Engineer: What surface does this antibody Fv cover?

Analyst: A mostly helical face of a bacterial transposon-transfer assisting protein, along with its N-terminal loop. Every structure and binding effect described here is a computational prediction, not a measurement.

Engineer: The target sequence is: MMVKFEENEYFLMAMFQKESRQATMEEIHNVIPYIGRDEEMLSLINSTLEKLWFLTDEAFLNMDLEPYKEEPVEDE

The starting design is: VH: QITLKESGPTLVKPTQTLTLTCTFSGFSLATGLIVVSWIRQPPGKALEWLASILDEELKAYNPSLKSRLTVTKDTSKNQVVLTMTNMDPVDTATYYCARLVQLVIKYWGQGTLVTVSS VL: DIQMTQSPSSLSTSVGDRVTITCRASQDISKYLAWYQQKPGKAPKLLIYDATTLQSGVASRFSGSGSGTDFTFTISSLQPEDVATYFCQQYYTAPLTFGQGTKLEIK

Computed backbone of the complex, before any changes:
């Protein structure tokens, strides 16, 4: 069974990606003190970390995050 | 204010299956995605993590007990359920459900003592 | 699995004394360590997480330090209500593992 990530969760993982699942989780976790009271961002971080925690290391290494390392294009 | 309460039998015979229920108040499992864990503590001994669940596709089990454990989430009843098969006297412990926030256990139930004896 | 080893296993000291408890992880767990207080017949209560961060509502006499493999929990001035068992716990990776506990008593 595959862990299902939402699009914003993929962008978050791509932004903080390191060599391993654990290192990536650590980078994301280290952002929390700087978020303040942004409850939407904290919720995104929490959901991403929780899903990564359940993901296997192999599944993480096989994940293609390169499409999500570009800035989102403007819709207009 | 979020509360968790464990319920189930307090006495189980060897080989029977234990079913414990964790009921949430002050938080909806249907509208929120949270990690719920089961942890036990044998009398006078260290705490032991049993299982965690985010949803039915995302579960983790203690490897030493995995063959005996099932954790499920019933959002309609606002409950998380632990099943542990083939109980033995060494499984006598206080069983806690707990909610994790940012991977840290921040909310604990009161615990329920389950005694396994003939 | 990551083993968590606490020292000492028990401690008896006086009101007002400084209390120090150590916890050692069998491998590098970065800062992902929590400290809990457990009184008899009660569920554990979170005191400190991420090695050094005091949980909301917890008295300032409690503190934590360390990273990697060696961690320290301190009560700056022991109060009568601090009689309890204290546990460390790592959440760096599954399985989540706990120290065996340190039983703190007052002389």
């Amino acid at each position: 069974m595959m862990v299902k990530f939402e699009e914003n969760e993929y962008f978050l993982m791509a932004m903080f990606q390191k060599e391993s699942r654990q290192a990536t989780m650590e980078e994301i976790h280290n952002v929390i003190p700087y978020i303040g009271r942004d409850e939407e961002m904290l919720s995104l971080i929490n959901s991403t970390l929780e899903k990564l925690w359940f993901l296997t290391d192999e599944a993480f290494l096989n994940m293609d995050l390169e499409p999500y390392k570009e800035e989102p294009v403007e819709d207009e | 204010q979020i509360t968790l309460k464990e319920s189930g039998p307090t006495l189980v015979k060897p080989t029977q299956t234990l079913t414990l229920t964790c009921t949430f108040s002050g938080f909806s499992l249907a509208t929120g995605l949270i990690v719920v864990s089961w942890i036990r503590q044998p009398p006078g001994k260290a705490l032991e993590w049993l299982a965690s669940i985010l949803d039915e596709e995302l579960k983790a089990y203690n490897p030493s007990l995995k063959s005996r454990l099932t954790v499920t989430k019933d959002t309609s009843k606002n409950q998380v359920v632990l099943t542990m098969t083939n109980m033995d006297p060494v499984d006598t412990a206080t069983y806690y459900c707990a909610r994790l926030v940012q991977l840290v256990i921040k909310y604990w139930g009161q615990g329920t003592l389950v005694t396994v004896s003939s | 699995d990551i083993q968590m080893t606490q020292s000492p296993s028990s401690l008896s000291t006086s009101v007002g004394d400084r209390v120090t408890i150590t916890c050692r992880a069998s491998q590098d767990i970065s800062k992902y360590l929590a400290w809990y207080q457990q009184k008899p017949g009660k569920a554990p209560k979170l005191l400190i997480y991420d090695a050094t961060t005091l949980q909301s509502g917890v008295a300032s006499r409690f503190s934590g330090s360390g990273s990697g493999t060696d961690f320290t929990f301190t009560i700056s001035s022991l109060q009568p209500e601090d009689v309890a068992t204290y546990f460390c716990q790592q959440y760096y990776t599954a399985p989540l593992t706990f120290g065996q506990g340190t039983k703190l008593e007052i002389k």

Analyst: Binder residues carry HC or LC, for heavy or light chain, and all others are the target's. Numbering is sequential along each chain. Each mutant is compared with the working design, the best so far.

Engineer: Imagine changing only HC p.Leu103Ile, in CDR-H3. How would affinity compare?

Analyst: Predicted affinity is lower. HC Leu103 rests against target Glu50 and Trp53, whereas the mutant cannot be placed reliably. Both side chains are hydrophobic, so shape may matter here.

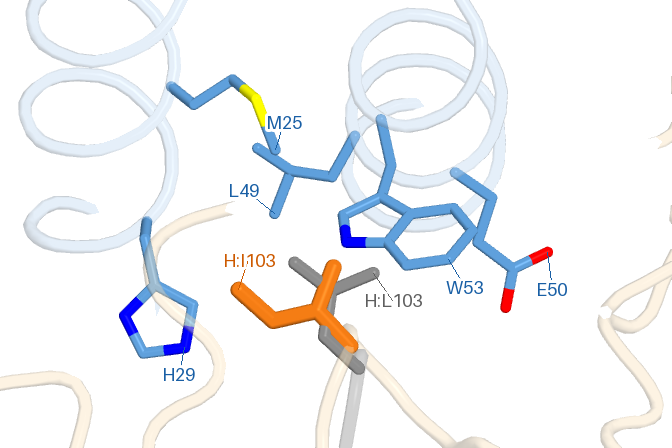
HC p.Leu103Ile near target Leu49, Glu50 and Trp53, with the old side chain gray, the new one orange and target residues blue. Each close-up shows one of several predicted models, with close polar atoms joined by dashes; the text counts only contacts that most of the models share.

Engineer: Does HC p.Leu33Asn in CDR-H1, with LC p.Ala94Thr in CDR-L3, compromise binding?

Analyst: No, it is a predicted improvement, and both carry forward. HC Leu33 only grazes Glu50 and Lys51, while asparagine meets Ser47 and hydrogen-bonds to it. LC Thr94 keeps alanine's contact with Trp53, though HC Trp49 and HC Ala60 lose theirs. Neither substitution can be credited alone.

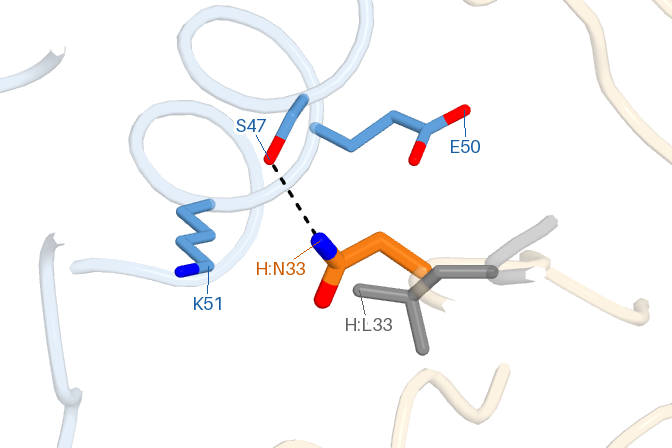
HC p.Leu33Asn beside target Ser47, Glu50 and Lys51.

Engineer: Evaluate HC p.Leu100Ile with HC p.Leu103Met, both in CDR-H3.

Analyst: This mutant probably underperforms the working design. Both leucines lie against Trp53, and their replacements have no dependable modelled position, so the contacts cannot show which is responsible.

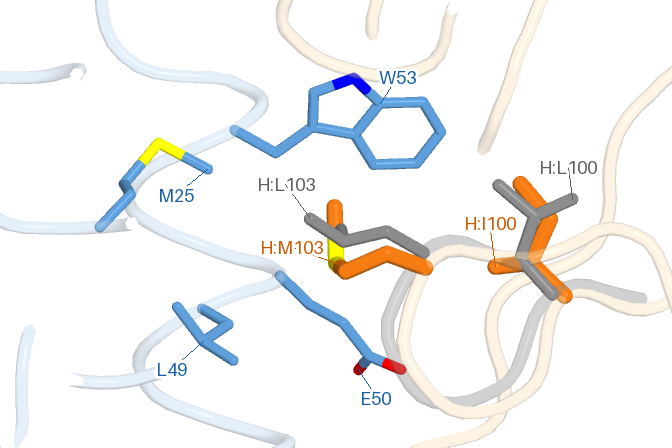
HC p.Leu100Ile and HC p.Leu103Met near target Leu49, Glu50 and Trp53.

Engineer: What would you expect HC p.Gln102Leu, in the same loop, to do to binding?

Analyst: Probably strengthen it greatly, so it joins the working design. Glutamine touches Ile32 and Asn46. Leucine keeps both, reaches Ile45 and makes a backbone hydrogen bond to Asn46. HC Leu103 also gains Leu49, although HC Asn33 loses its bond to Ser47. The target's isoleucines plausibly suit a nonpolar neighbour better than an amide, which is costly to remove from water.

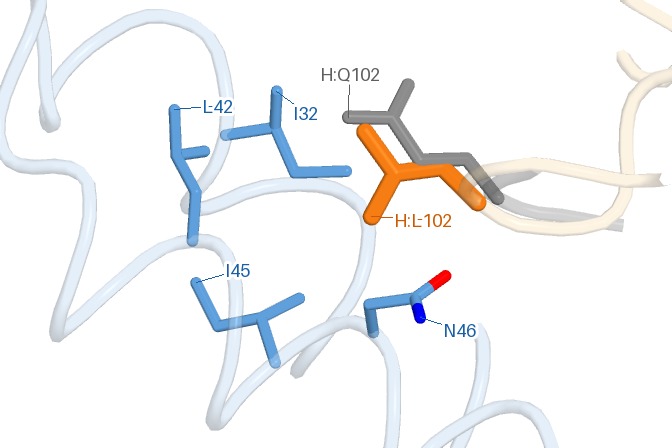
HC p.Gln102Leu with target Ile32, Leu42, Ile45 and Asn46.

Engineer: Suppose the only difference is HC p.Ile34Asn, in CDR-H1. How does affinity compare?

Analyst: It is computed to be lower. Either residue merely brushes Glu50, and HC Asn33 regains its Ser47 bond, so the contacts do not explain the drop.

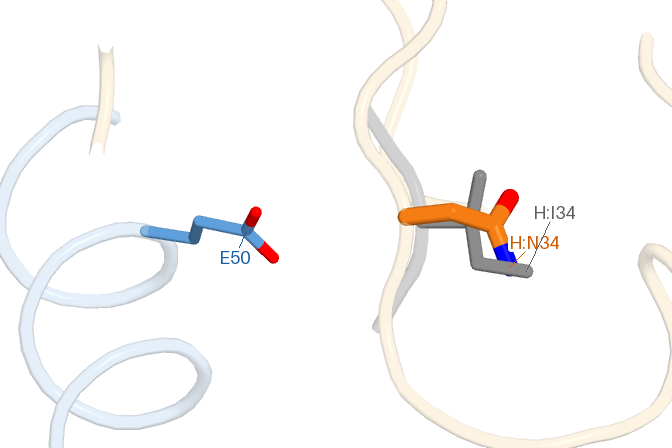
HC p.Ile34Asn near target Glu50.

Engineer: Does its neighbour, HC p.Asn33Gly, compromise binding?

Analyst: Yes, in the prediction it does. Asparagine's packing against Ser47 gives way to a backbone hydrogen bond with Asn46. Glycine has no side chain and may also loosen the loop.

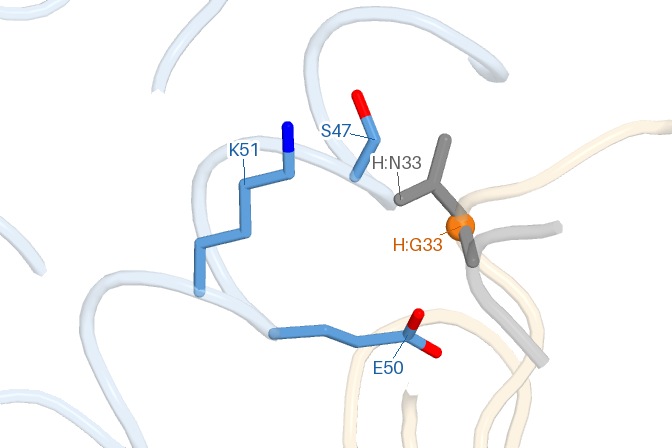
HC p.Asn33Gly beside target Ser47, Glu50 and Lys51.

Engineer: How do you rate HC p.Ile34Val?

Analyst: It probably matches the working design, which stays unchanged. Valine, like isoleucine, scarcely reaches Glu50. Both are branched and hydrophobic, unlike asparagine, which suggests a role in supporting the loop.

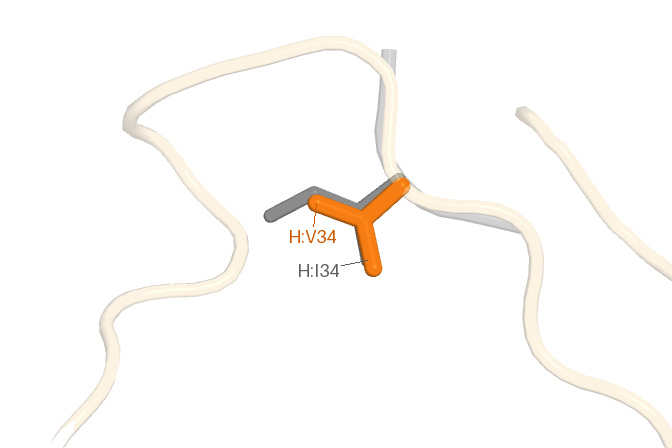
HC p.Ile34Val, with no target residue close enough to be drawn.

Engineer: What, if anything, should HC p.Leu102Phe do to binding strength?

Analyst: Little change is expected, and leucine stays. Phenylalanine preserves the contacts with Ile32, Ile45 and Asn46, including the backbone bond, and adds Leu42. The patch seems to accept a larger hydrophobic group without rewarding it.

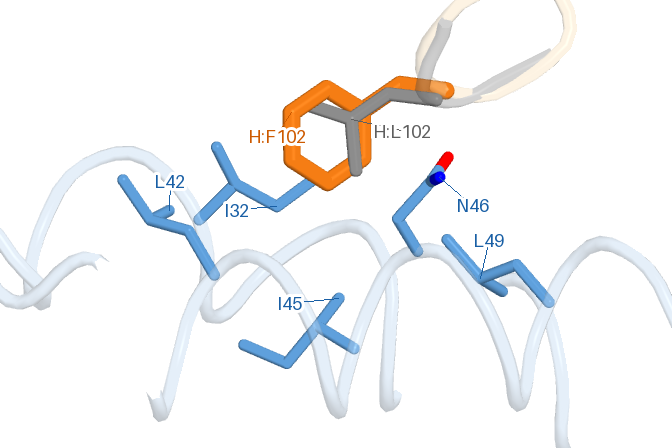
HC p.Leu102Phe with target Ile32, Leu42, Ile45 and Asn46.

Engineer: Imagine HC p.Leu54Tyr alone, in CDR-H2. Where would affinity stand?

Analyst: Below the working design's, as modelled. Leucine lies against Lys51 and Phe54, and tyrosine adds Glu50, while HC Asn33 gains a backbone bond to Asn46. These gains leave the decline unexplained, though the bulkier, more polar ring may fit less comfortably.

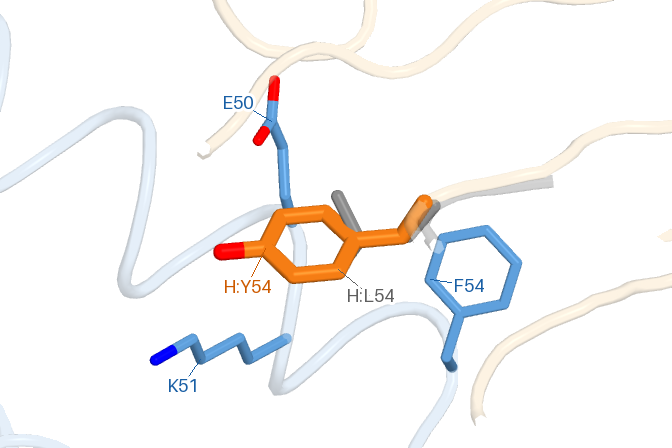
HC p.Leu54Tyr beside target Glu50, Lys51 and Phe54.

Engineer: Is binding compromised by HC p.Leu103Arg?

Analyst: Yes, severely, according to the prediction. Leucine touches Leu49, Glu50 and Trp53, but arginine retains only Trp53. HC Leu102 also loses Ile45, although HC Asn33 recovers its Ser47 bond. A long, charged side chain probably disrupts the hydrophobic packing of both CDR-H3 positions.

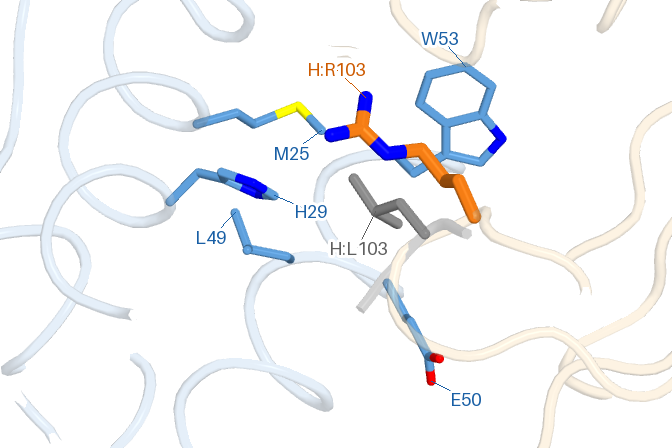
HC p.Leu103Arg near target Leu49, Glu50 and Trp53.

Engineer: Assess HC p.Val35Ile, in CDR-H1, together with HC p.Leu102Ser.

Analyst: The pair probably falls far short of the working design. HC Ile35 adds Trp53 to valine's contacts with Glu50 and Phe54. HC Ser102 hydrogen-bonds to Asn46 and has a backbone bond with Glu50, but gives up Ile32 and Ile45, while HC Leu103 loses Leu49. Lost hydrophobic packing is a likely cause, though this mutant cannot separate the substitutions.

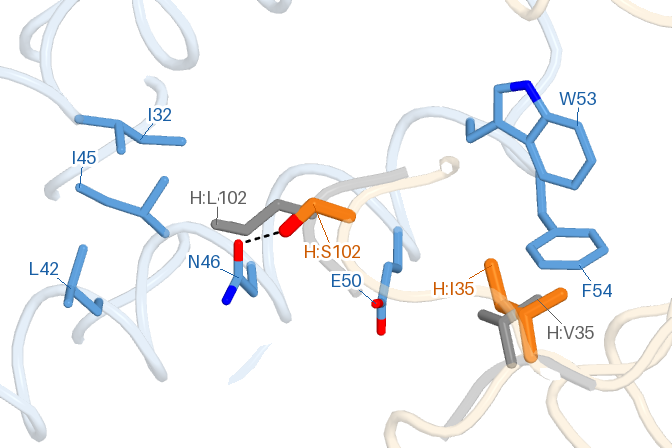
HC p.Val35Ile and HC p.Leu102Ser with target Ile32, Ile45, Asn46, Glu50, Trp53 and Phe54.

Engineer: What do you expect HC p.Ile34His to do to binding?

Analyst: Probably weaken it. Histidine, like isoleucine, hardly meets Glu50. HC Asn33 trades packing for a hydrogen bond at Ser47, and LC Ser30 bonds to Glu26. These shifts offer no clear cause, but the result fits a preference for nonpolar loop support.

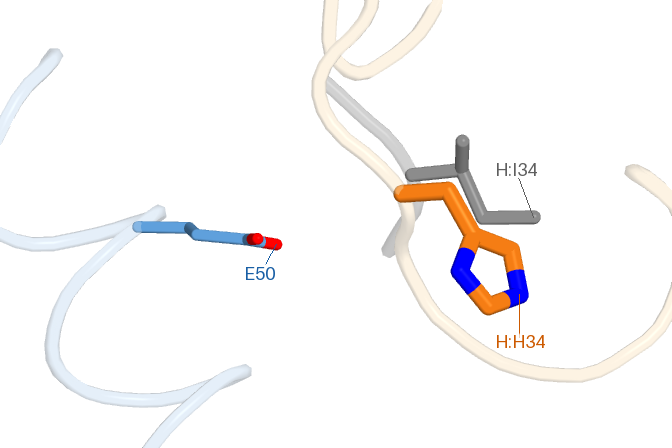
HC p.Ile34His near target Glu50.

Engineer: Picture HC p.Val101Thr with HC p.Leu103Glu, both in CDR-H3. How would affinity compare?

Analyst: Predicted affinity is far lower. HC Val101 only skims Asn46, while HC Leu103 sits against Leu49, Glu50 and Trp53. The mutant has no trustworthy bound arrangement. A negative charge near Glu50 could be unfavorable, but the threonine may contribute too.

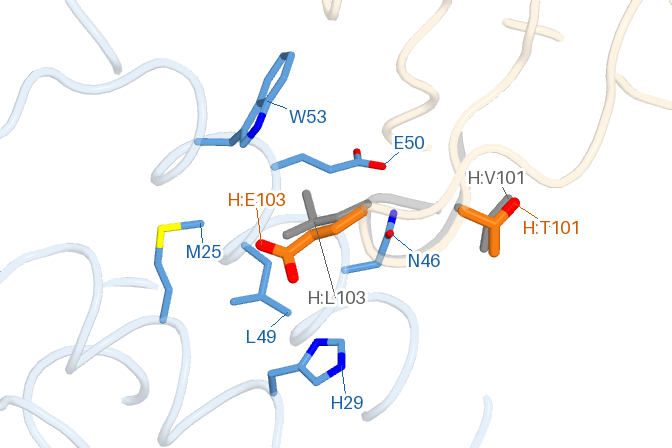
HC p.Val101Thr and HC p.Leu103Glu near target Asn46, Leu49, Glu50 and Trp53.

Engineer: Does LC p.Tyr32His, in CDR-L1, compromise binding?

Analyst: No, it is predicted to match the working design, which keeps tyrosine. Both rings contact Glu26 and His29. Histidine and LC Ser30 gain hydrogen bonds to Glu26, while LC Lys31 loses one to Asn30, so the polar changes may offset each other.

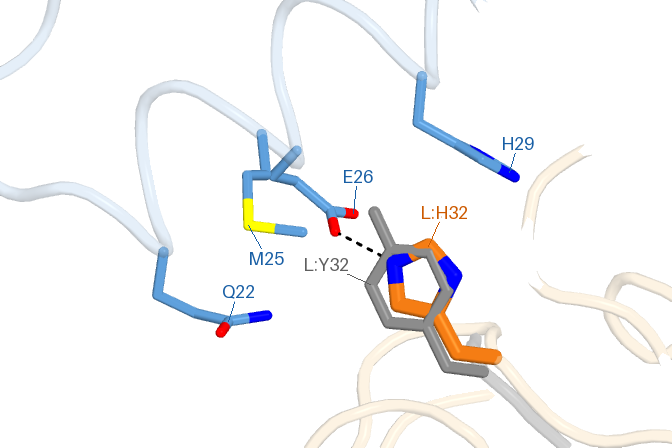
LC p.Tyr32His beside target Gln22, Met25, Glu26 and His29.

Engineer: Evaluate HC p.Val35Ile with LC p.Gln55Glu, the latter in CDR-L2.

Analyst: They probably match the working design, and neither is kept. HC Ile35 again adds Trp53, HC Leu54 gains Glu50 and HC Leu102 loses Ile45. The LC position has no lasting target contact either way. This points toward serine as the problem in the earlier pairing, without proving it.

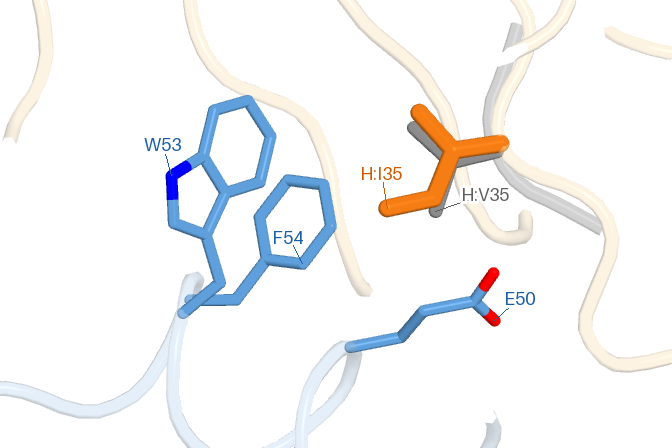
HC p.Val35Ile beside target Glu50, Trp53 and Phe54.

Engineer: What would HC p.Leu58Ile in CDR-H2, with LC p.Pro95Leu in CDR-L3, do to binding?

Analyst: They are expected to strengthen it greatly, and both carry forward. HC Ile58 keeps leucine's contacts with Val3 and Phe54 and adds Met1. Neither LC Pro95 nor LC Leu95 steadily touches the target, but LC Tyr91 gains a backbone hydrogen bond to Trp53, perhaps because replacing proline lets the loop settle differently. LC Ser30 also bonds to Glu26 and LC Lys31 meets His29, while HC Ser52 leaves Trp53 and LC Tyr32 leaves Glu26. The credit belongs to the pair.

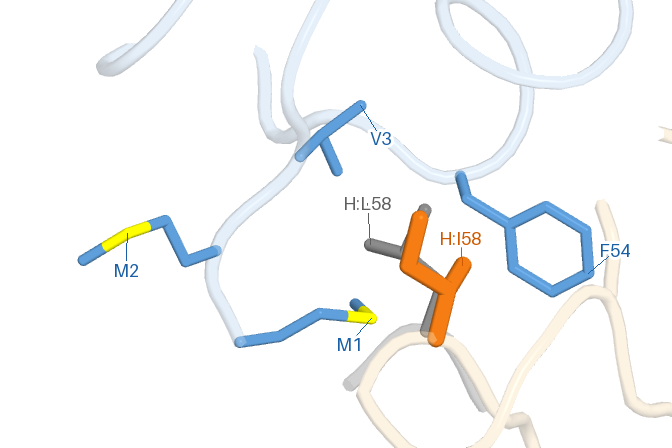
HC p.Leu58Ile with target Met1, Met2, Val3 and Phe54.

Engineer: Imagine HC p.Asn33Ser with LC p.Thr94Pro. How does affinity compare?

Analyst: Modelled affinity is roughly unchanged, so the working design stands. Serine keeps the backbone bond to Asn46 and the Ser47 contact that asparagine now has, and adds a hydrogen bond to Glu50. Proline, like threonine, lies against Trp53 and Phe54.

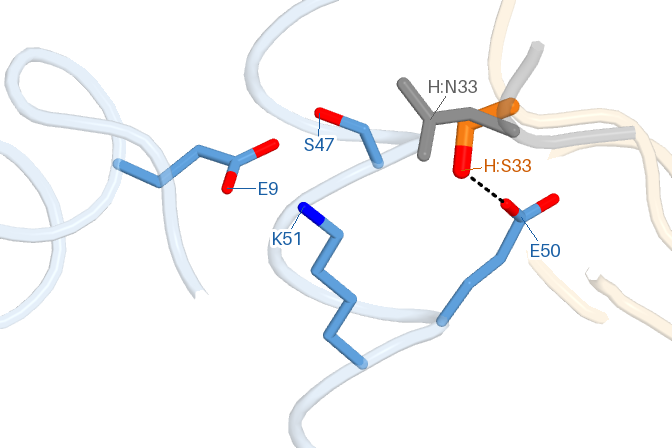
HC p.Asn33Ser near target Ser47, Glu50 and Lys51.

Engineer: Which design ranks best overall?

Analyst: The one combining HC p.Leu33Asn, HC p.Leu58Ile, HC p.Gln102Leu, LC p.Ala94Thr and LC p.Pro95Leu. It is predicted to be far better than the start, with a confidently modelled interface.

Its sequence is: VH: QITLKESGPTLVKPTQTLTLTCTFSGFSLATGNIVVSWIRQPPGKALEWLASILDEEIKAYNPSLKSRLTVTKDTSKNQVVLTMTNMDPVDTATYYCARLVLLVIKYWGQGTLVTVSS VL: DIQMTQSPSSLSTSVGDRVTITCRASQDISKYLAWYQQKPGKAPKLLIYDATTLQSGVASRFSGSGSGTDFTFTISSLQPEDVATYFCQQYYTTLLTFGQGTKLEIK

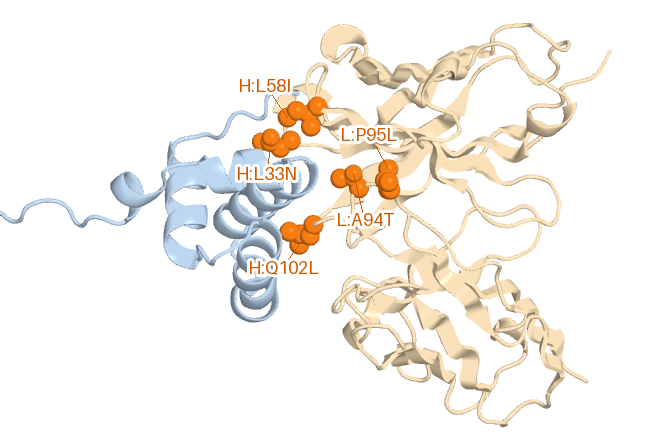
The whole final complex, with the target pale blue, the binder pale orange and side chains that differ from the start as orange spheres.

Engineer: What does this target want from a binder?

Analyst: The predictions favor a hydrophobic CDR-H3. HC position 102 suits leucine or phenylalanine against Ile32 and Ile45, with a backbone bond to Asn46. HC position 103 favors leucine specifically, against Leu49, Glu50 and Trp53. Around them, HC Leu100 and LC Leu96 cover Trp53, while HC Val35, HC Leu54 and HC Ile58 cover Phe54. HC Ile58 is favored together with LC Leu95, as HC Asn33 is with LC Thr94. CDR-L1 supplies polar contacts to Glu26 and Asn30.

The predictions argue against charge or altered branching at HC 103, polar side chains at HC 102 or HC 34, glycine at HC 33 and tyrosine at HC 54. An extra contact or hydrogen bond is no reliable gain here, especially when it costs hydrophobic packing.